User: The target is a glutaredoxin from Gammaproteobacteria: MIQVGDLLTRPTKMKRSPQDQQQVAEACQQLALYQLPRCPFCIKVRRAMHKLNLPIEKRNVNPGSPHRDALMAGGGRVKSPCLRIEENGETRWMYESNDIIAYLQQRFG

The starting design is a 71-residue minibinder: DLEFFEELGLSSEEARELEKKYYEKAREKAREKGEEDAAEDFVEIILFAEKEEGEEITDETLEEMYDEFFN

Here is the predicted structure of the unmutated complex.
């Protein structure tokens, strides 16, 4: 049996100065990932967020969740993953796991 | 592939066991769907999910994830 403690001893997270990481955390306040915990494509995005050390809020879109209603109203369809991006007073809803990963890598990598 | 096992902090022996356990099954599913290159992506996804949960994914959940990913 693989022990969870062994899995946590070698993170590959990007390391930044505390000042740079604070700036990243502030930028991430304008982002939210609409997702499902067991969706493989959502897991792929969360893995990229972990490697880039991005504290982006995760909003579960399970049936009955108010986040599901928000995703439909804002993005136009209930499909996960979807990254909600607030910039310059505008809201953008980015679908497709590979597009989301490319965006995060380009902005924060 | 040993790189993503090292990202999880596993020893080389643990990595080989998980690679054999998960890669054999993932390659079988990828072959059935005609997507041979997808097996490594799926294994990386599963191992990361187990890291997040702190426990092994049940066989039932794993089968659902196979179906969703390889549909």
């Amino acid at each position: 049996m693989i022990q969870v403690g062994d899995l946590l001893t070698r993170p590959t997270k990007m390391k930044r100065s505390p000042q740079d990481q604070q700036q990243v955390a502030e930028a991430c306040q304008q982002l939210a990932l609409y997702q499902l915990p067991r969706c493989p494509f959502c897991i792929k995005v969360r893995r990229a967020m972990h490697k880039l050390n991005l504290p982006i809020e995760k909003r579960n879109v399970n049936p009955g969740s108010p986040h599901r209603d928000a995703l439909m109203a804002g993005g136009g369809r209930v499909k996960s993953p979807c990254l909600r991006i607030e910039e310059n007073g505008e809201t953008r809803w980015m679908y497709e796991s590979n597009d989301i990963i490319a965006y995060l890598q380009q902005r924060f990598g | 592939d040993l790189e993503f096992f090292e990202e999880l902090g596993l020893s080389s022996e643990e990595a080989r066991e998980l690679e054999k356990k998960y890669y054999e099954k993932a390659r079988e599913k990828a072959r059935e769907k005609g997507e041979e290159d997808a097996a490594e992506d799926f294994v990386e996804i599963i191992l990361f999910a187990e890291k997040e949960e702190g426990e092994e994914i049940t066989d039932e959940t794993l089968e659902e994830m196979y179906d969703e990913f390889f549909n």

How does it sit?

Model: These structures and outcomes are all model predictions, with no experiment behind them. Binder helix 3 lies across the target: Ile45 touches target Pro40, Ile43 and Lys44, while Phe48 meets Ile43, Arg46, Arg47 and His50. Binder Glu7 and Glu44 form salt bridges with target Arg47, and Glu52 with Arg46. From binder helix 4, Met65, Glu68 and Phe69 gather around target Pro40.

User: What does M65I/E68N do in helix 4?

Model: Predicted binding is far weaker, so the start remains the reference, the best design so far. Both original residues touch target Pro40, and the variant has no reliable placement. Shorter side chains may fail to reach that proline.

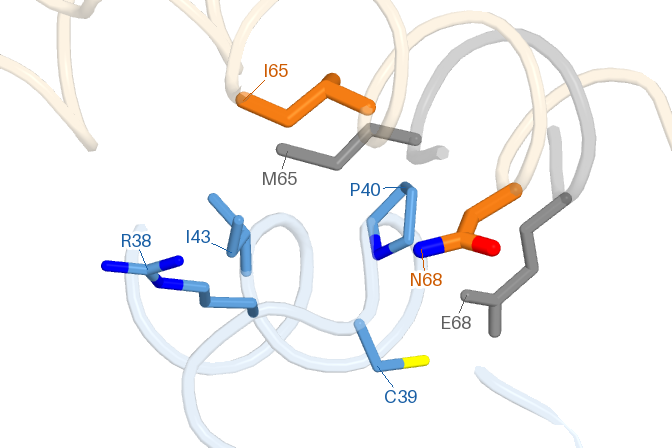
M65I/E68N near target Cys39 and Pro40, with old side chains gray, new ones orange and target residues blue. Dashes in these pictures mark polar contacts in a single prediction; a bond that most other predictions lack is treated as absent in the text.

User: And E7K/I45L/K51Q?

Model: It ranks better and becomes the reference. The binder shifts, and its Gln51 hydrogen-bonds to the backbone of target Arg10. Binder Leu45 keeps target Ile43 and Lys44 but leaves Pro40, while position 7 gives up its salt bridges. The hydrogen bond may help, though no mutation is isolated.

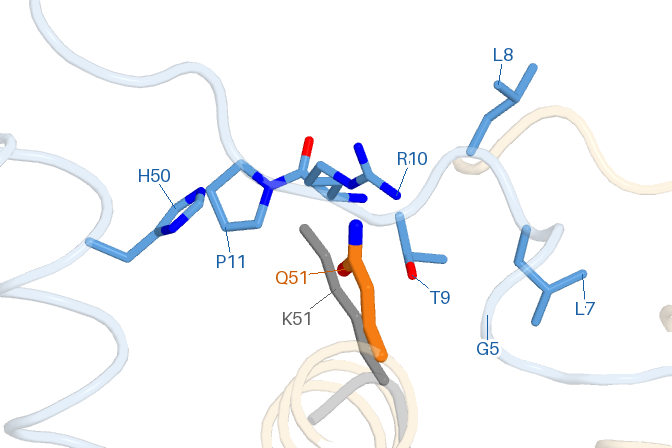
K51Q beside target Thr9, Arg10 and Pro11.

User: How does L10I/E14T/L45S fare?

Model: It ranks far worse, and the reference stands. No convincing complex emerges. Binder Glu14 touches target Ile2 in the reference, but the likelier loss is Leu45: small, polar serine can hardly replace its packing against target Ile43 and Lys44.

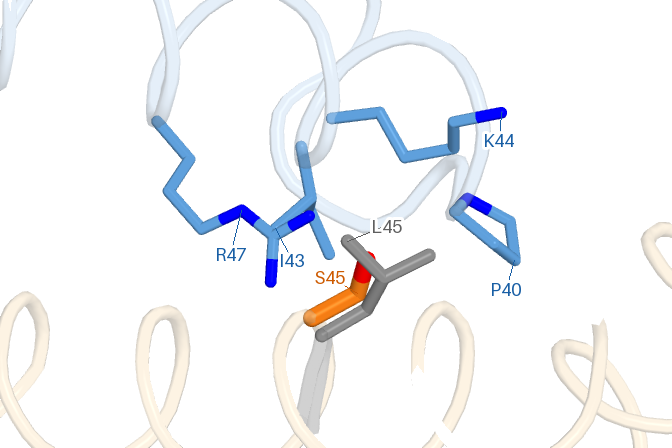
L45S facing target Ile43 and Lys44.

User: What about E14K/E52N/E68N?

Model: The variant is far inferior by the score and is dropped. Its placement is uncertain. All three binder glutamates touch the target in the reference, and neutral asparagine cannot keep Glu52's salt bridge to target Arg46. Losing negative charge plausibly hurts against this basic surface.

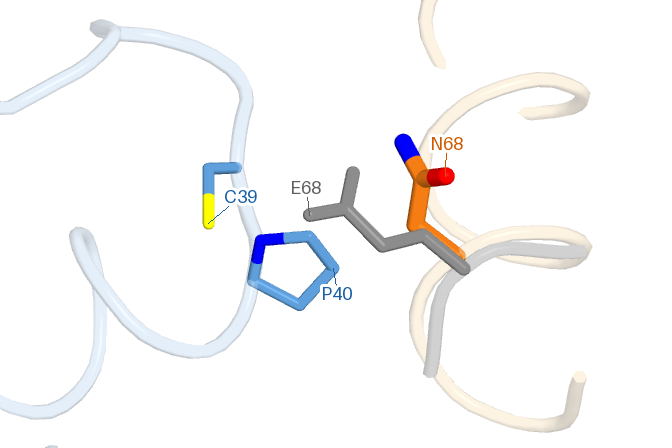
E68N by target Cys39 and Pro40, with the variant laid onto the reference pose.

User: What happens with F48Y/E68M?

Model: Predicted binding is weaker, so neither is kept. Binder Tyr48 retains target Arg46, Arg47 and His50 but loses Pro11, and Gln51's hydrogen bond disappears. Binder Met68 adds target Cys39 to its Pro40 contact. Tyrosine's extra hydroxyl may fit poorly here.

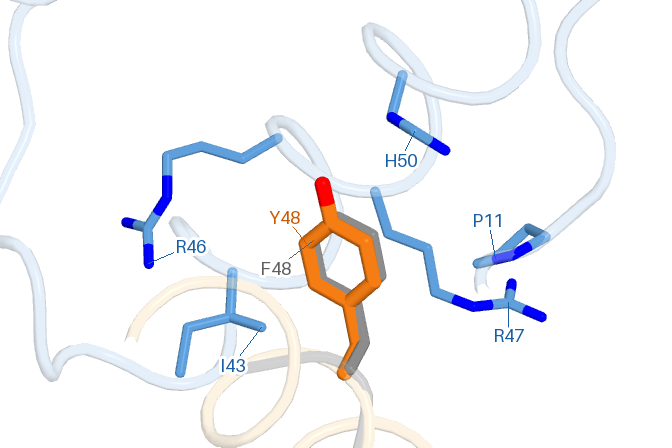
F48Y among target Pro11, Arg46, Arg47 and His50.

User: And D41E/Y66F?

Model: This pair is superior by the score and carries forward. Binder Asp41 has no lasting target contact, whereas glutamate, one carbon longer, forms a salt bridge with target Lys44. That probably helps, as position 66 makes no steady contact either way. Binder Gln51's hydrogen bond is lost, so it appears dispensable.

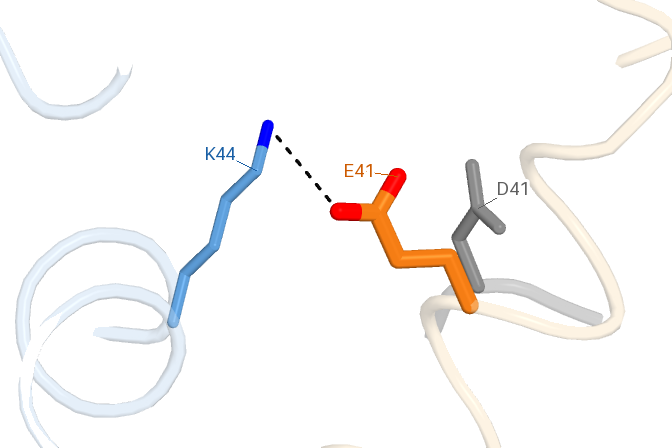
D41E beside target Lys44.

User: Where does S12N/E55M/T61I land?

Model: It ranks better, giving a new reference. Binder Glu55 only grazes target Arg38, while methionine lies against both Pro37 and Arg38. Binder Ile61 keeps its Arg38 contact, and Asn12 has no steady partner. The salt bridge to target Arg46 passes from binder Glu52 to Glu53. Greasier side chains may suit the proline ring and arginine's hydrocarbon stem.

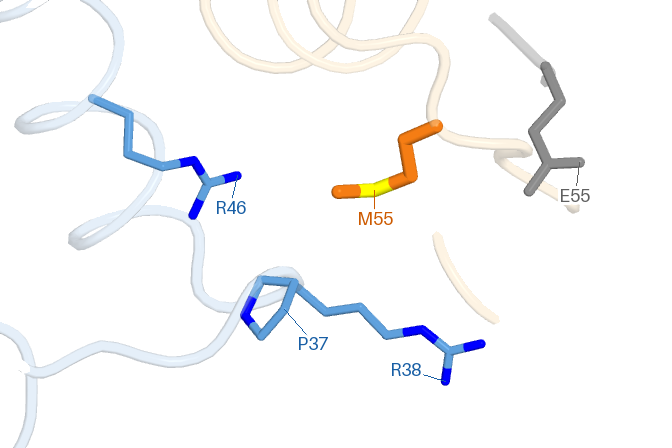
E55M near target Pro37 and Arg38, with the old binder laid onto the new pose.

User: What comes of L8T/E19L?

Model: Predicted binding is stronger, and both mutations stay. Binder Thr8 touches target Leu8, as its predecessor does, and position 19 has no regular contact. The binder shifts, bringing its Leu45 onto target Pro40 and its Met65 off Arg38. The mutated residues' own contacts do not explain the gain.

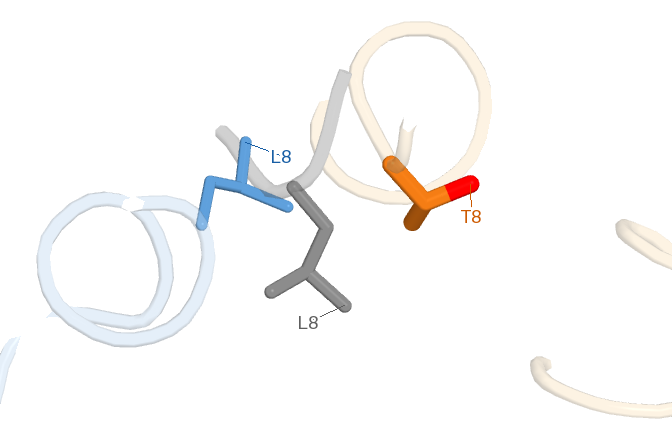
L8T next to target Leu8.

User: How about L45I/F48Y/Q51E in helix 3?

Model: It ranks far worse and is discarded. The model cannot settle on a pose. Binder Gln51 only brushes target Arg10, but Leu45 and Phe48 are central. Tyr48 now features in two setbacks, though never alone. Isoleucine docks at 45 in the starting design, so it is not inherently excluded.

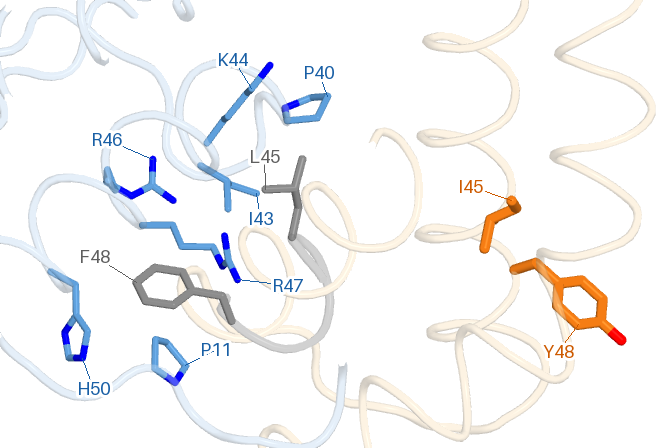
L45I/F48Y near target Ile43, Arg46 and Arg47, with the variant laid onto the reference pose.

User: What does K7E/E40L do?

Model: Predicted binding is essentially unchanged, and the reference stays. Binder position 7 skims target Leu8 with either charge, without regaining its original salt bridges. Leucine at binder position 40 touches target Leu7 just as glutamate does. Both positions seem tolerant.

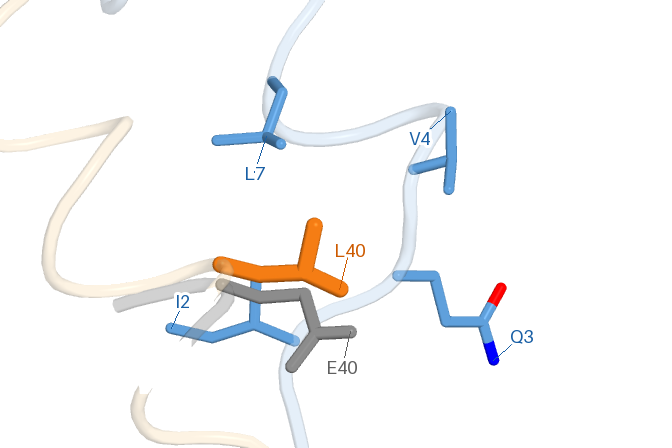
E40L near target Val4 and Leu7.

User: And E41Y/F69Y?

Model: The pair is far inferior by the score and is set aside. No dependable pose remains. Tyrosine lacks the charge for binder Glu41's bridge to target Lys44. At binder position 69 it adds a polar hydroxyl where phenylalanine meets the nonpolar target Pro40 and Phe41. Either could be responsible.

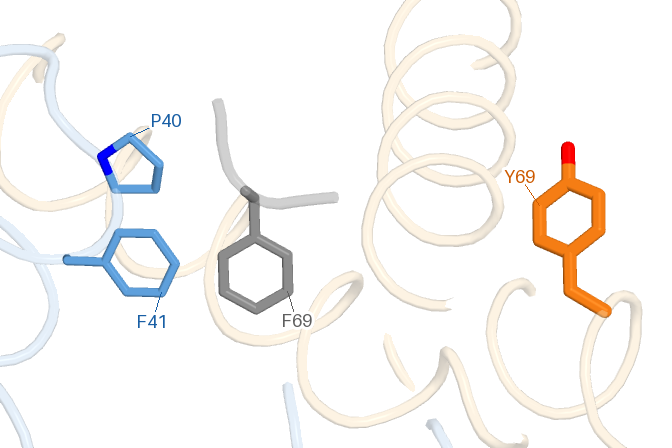
F69Y by target Pro40 and Phe41, with the variant laid onto the reference pose.

User: What about E41Y/A49L/Q51W?

Model: Predicted binding is much weaker, leaving the reference in place. The docking is uncertain. The charge facing target Lys44 is again removed, and binder Ala49, which sits against target Ile43, may leave no room for leucine. Tryptophan also adds bulk near target Arg10.

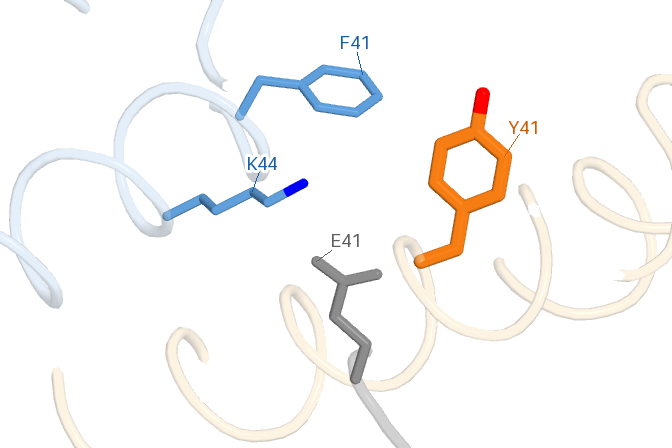
E41Y near target Phe41 and Lys44, with the variant laid onto the reference pose.

User: How does L47E/E68A/F69S do?

Model: It ranks far worse and is not adopted. The binder finds no clear position. Its Leu47 scarcely meets the target, but Glu68 and Phe69 together cover target Cys39, Pro40 and Phe41. Alanine and serine probably leave that patch exposed.

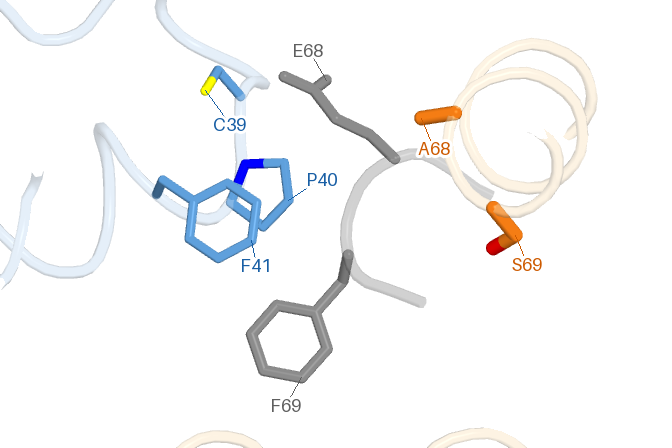
E68A/F69S by target Cys39, Pro40 and Phe41, with the variant laid onto the reference pose.

User: And L45H/L47Q?

Model: Predicted binding is far weaker, so both leucines stay. The binder docks in a shifted pose, where its His45 keeps target Lys44 but loses Pro40 and Ile43. Binder Gln47 remains marginal. Together with the serine trial, this suggests that position 45 needs a nonpolar side chain.

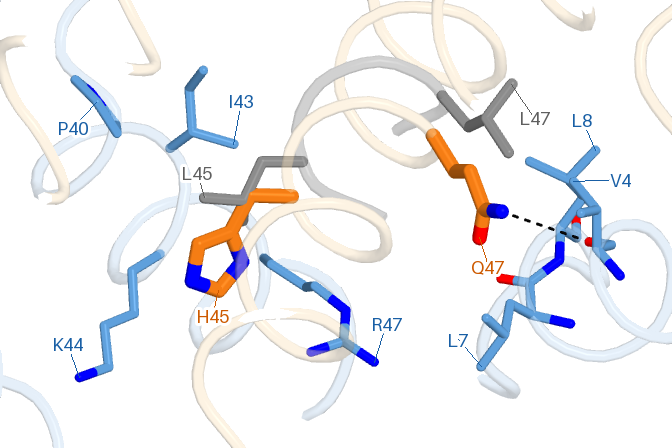
L45H/L47Q near target Leu7, Leu8, Pro40, Ile43 and Lys44.

User: What follows from F4L/E44K/A49W?

Model: The variant ranks far worse and is rejected. Its pose is unresolved. Binder Glu44 pairs with target Arg47, which lysine should repel. Tryptophan at 49 may crowd target Ile43, and leucine at 4 offers less surface to target Val4 and Leu8. The trial cannot separate these effects.

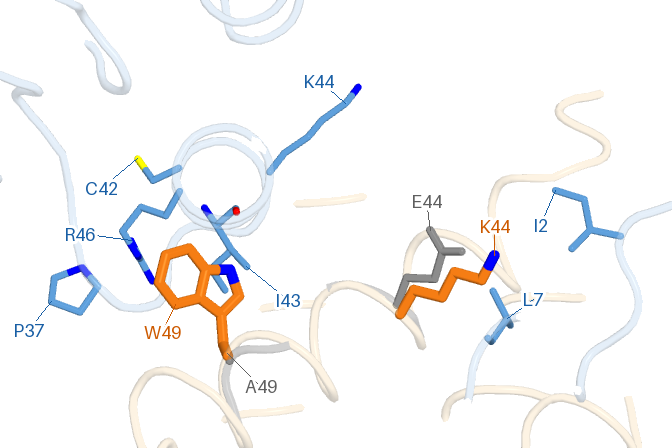
E44K/A49W near target Leu7, Ile43 and Arg46, with the variant laid onto the reference pose.

User: What about A49G/E68A/F69I?

Model: It is far inferior by the score, and the reference holds. No trustworthy complex forms. Glycine removes the methyl group touching target Ile43 and may loosen binder helix 3. The smaller residues at 68 and 69 probably cover target Pro40 less well.

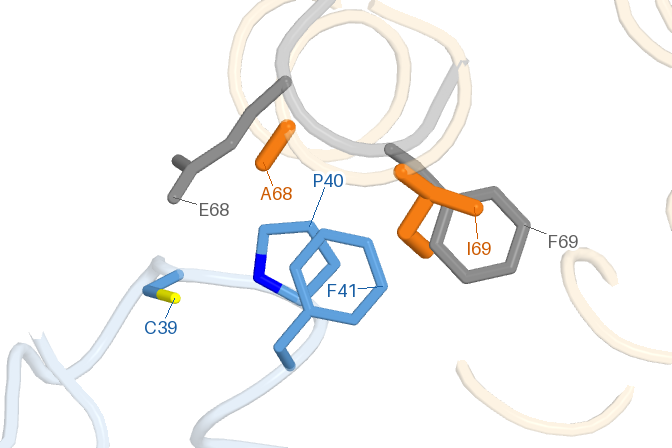
E68A/F69I by target Cys39, Pro40 and Phe41, with the variant laid onto the reference pose.

User: And E41V/F69H?

Model: Predicted binding is much weaker, so neither carries forward. The binder shifts, its Val41 loses the bridge to target Lys44, and its His69 keeps Pro40 but loses Phe41. Binder Tyr23 and Met55 gain contacts, which apparently do not compensate.

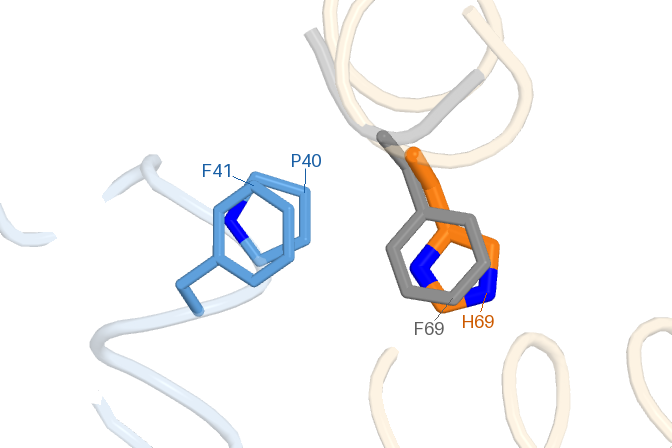
F69H beside target Pro40 and Phe41.

User: Which design is best overall?

Model: The one carrying E7K/L8T/S12N/E19L/D41E/I45L/K51Q/E55M/T61I/Y66F ranks far better than the start, with a confidently predicted interface: DLEFFEKTGLSNEEARELLKKYYEKAREKAREKGEEDAAEEFVELILFAEQEEGMEITDEILEEMFDEFFN

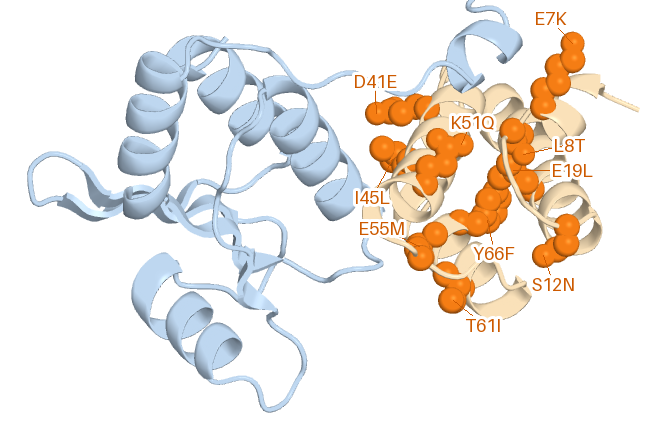
The final complex, with the target pale blue, the binder pale orange and side chains that differ from the start as orange spheres.

User: What does this target want from a binder?

Model: The predictions favor a nonpolar center bordered by acids, though mutations always come in groups, so individual roles are inferred. In the center, binder Leu45 covers target Pro40, Ile43 and Lys44, with small Ala49 against Ile43. Binder Phe48 spans target Pro11, Arg46, Arg47 and His50. In helix 4, Phe69 meets target Pro40 and Phe41, Glu68 reaches Cys39 and Pro40, and Met65 touches Ile43. At the edges, binder Phe4 rests on target Val4 and Leu8, and Ile61 on Arg38.

For charge, the predictions favor glutamates at binder positions 41, 44 and 53, paired with target Lys44, Arg47 and Arg46 respectively. Binder positions 7 and 40 look flexible. The changes to avoid are polar residues at 45, replacing Phe48 or Phe69, enlarging or removing Ala49's side chain, shortening residue 68, and losing the acids at 41 and 44.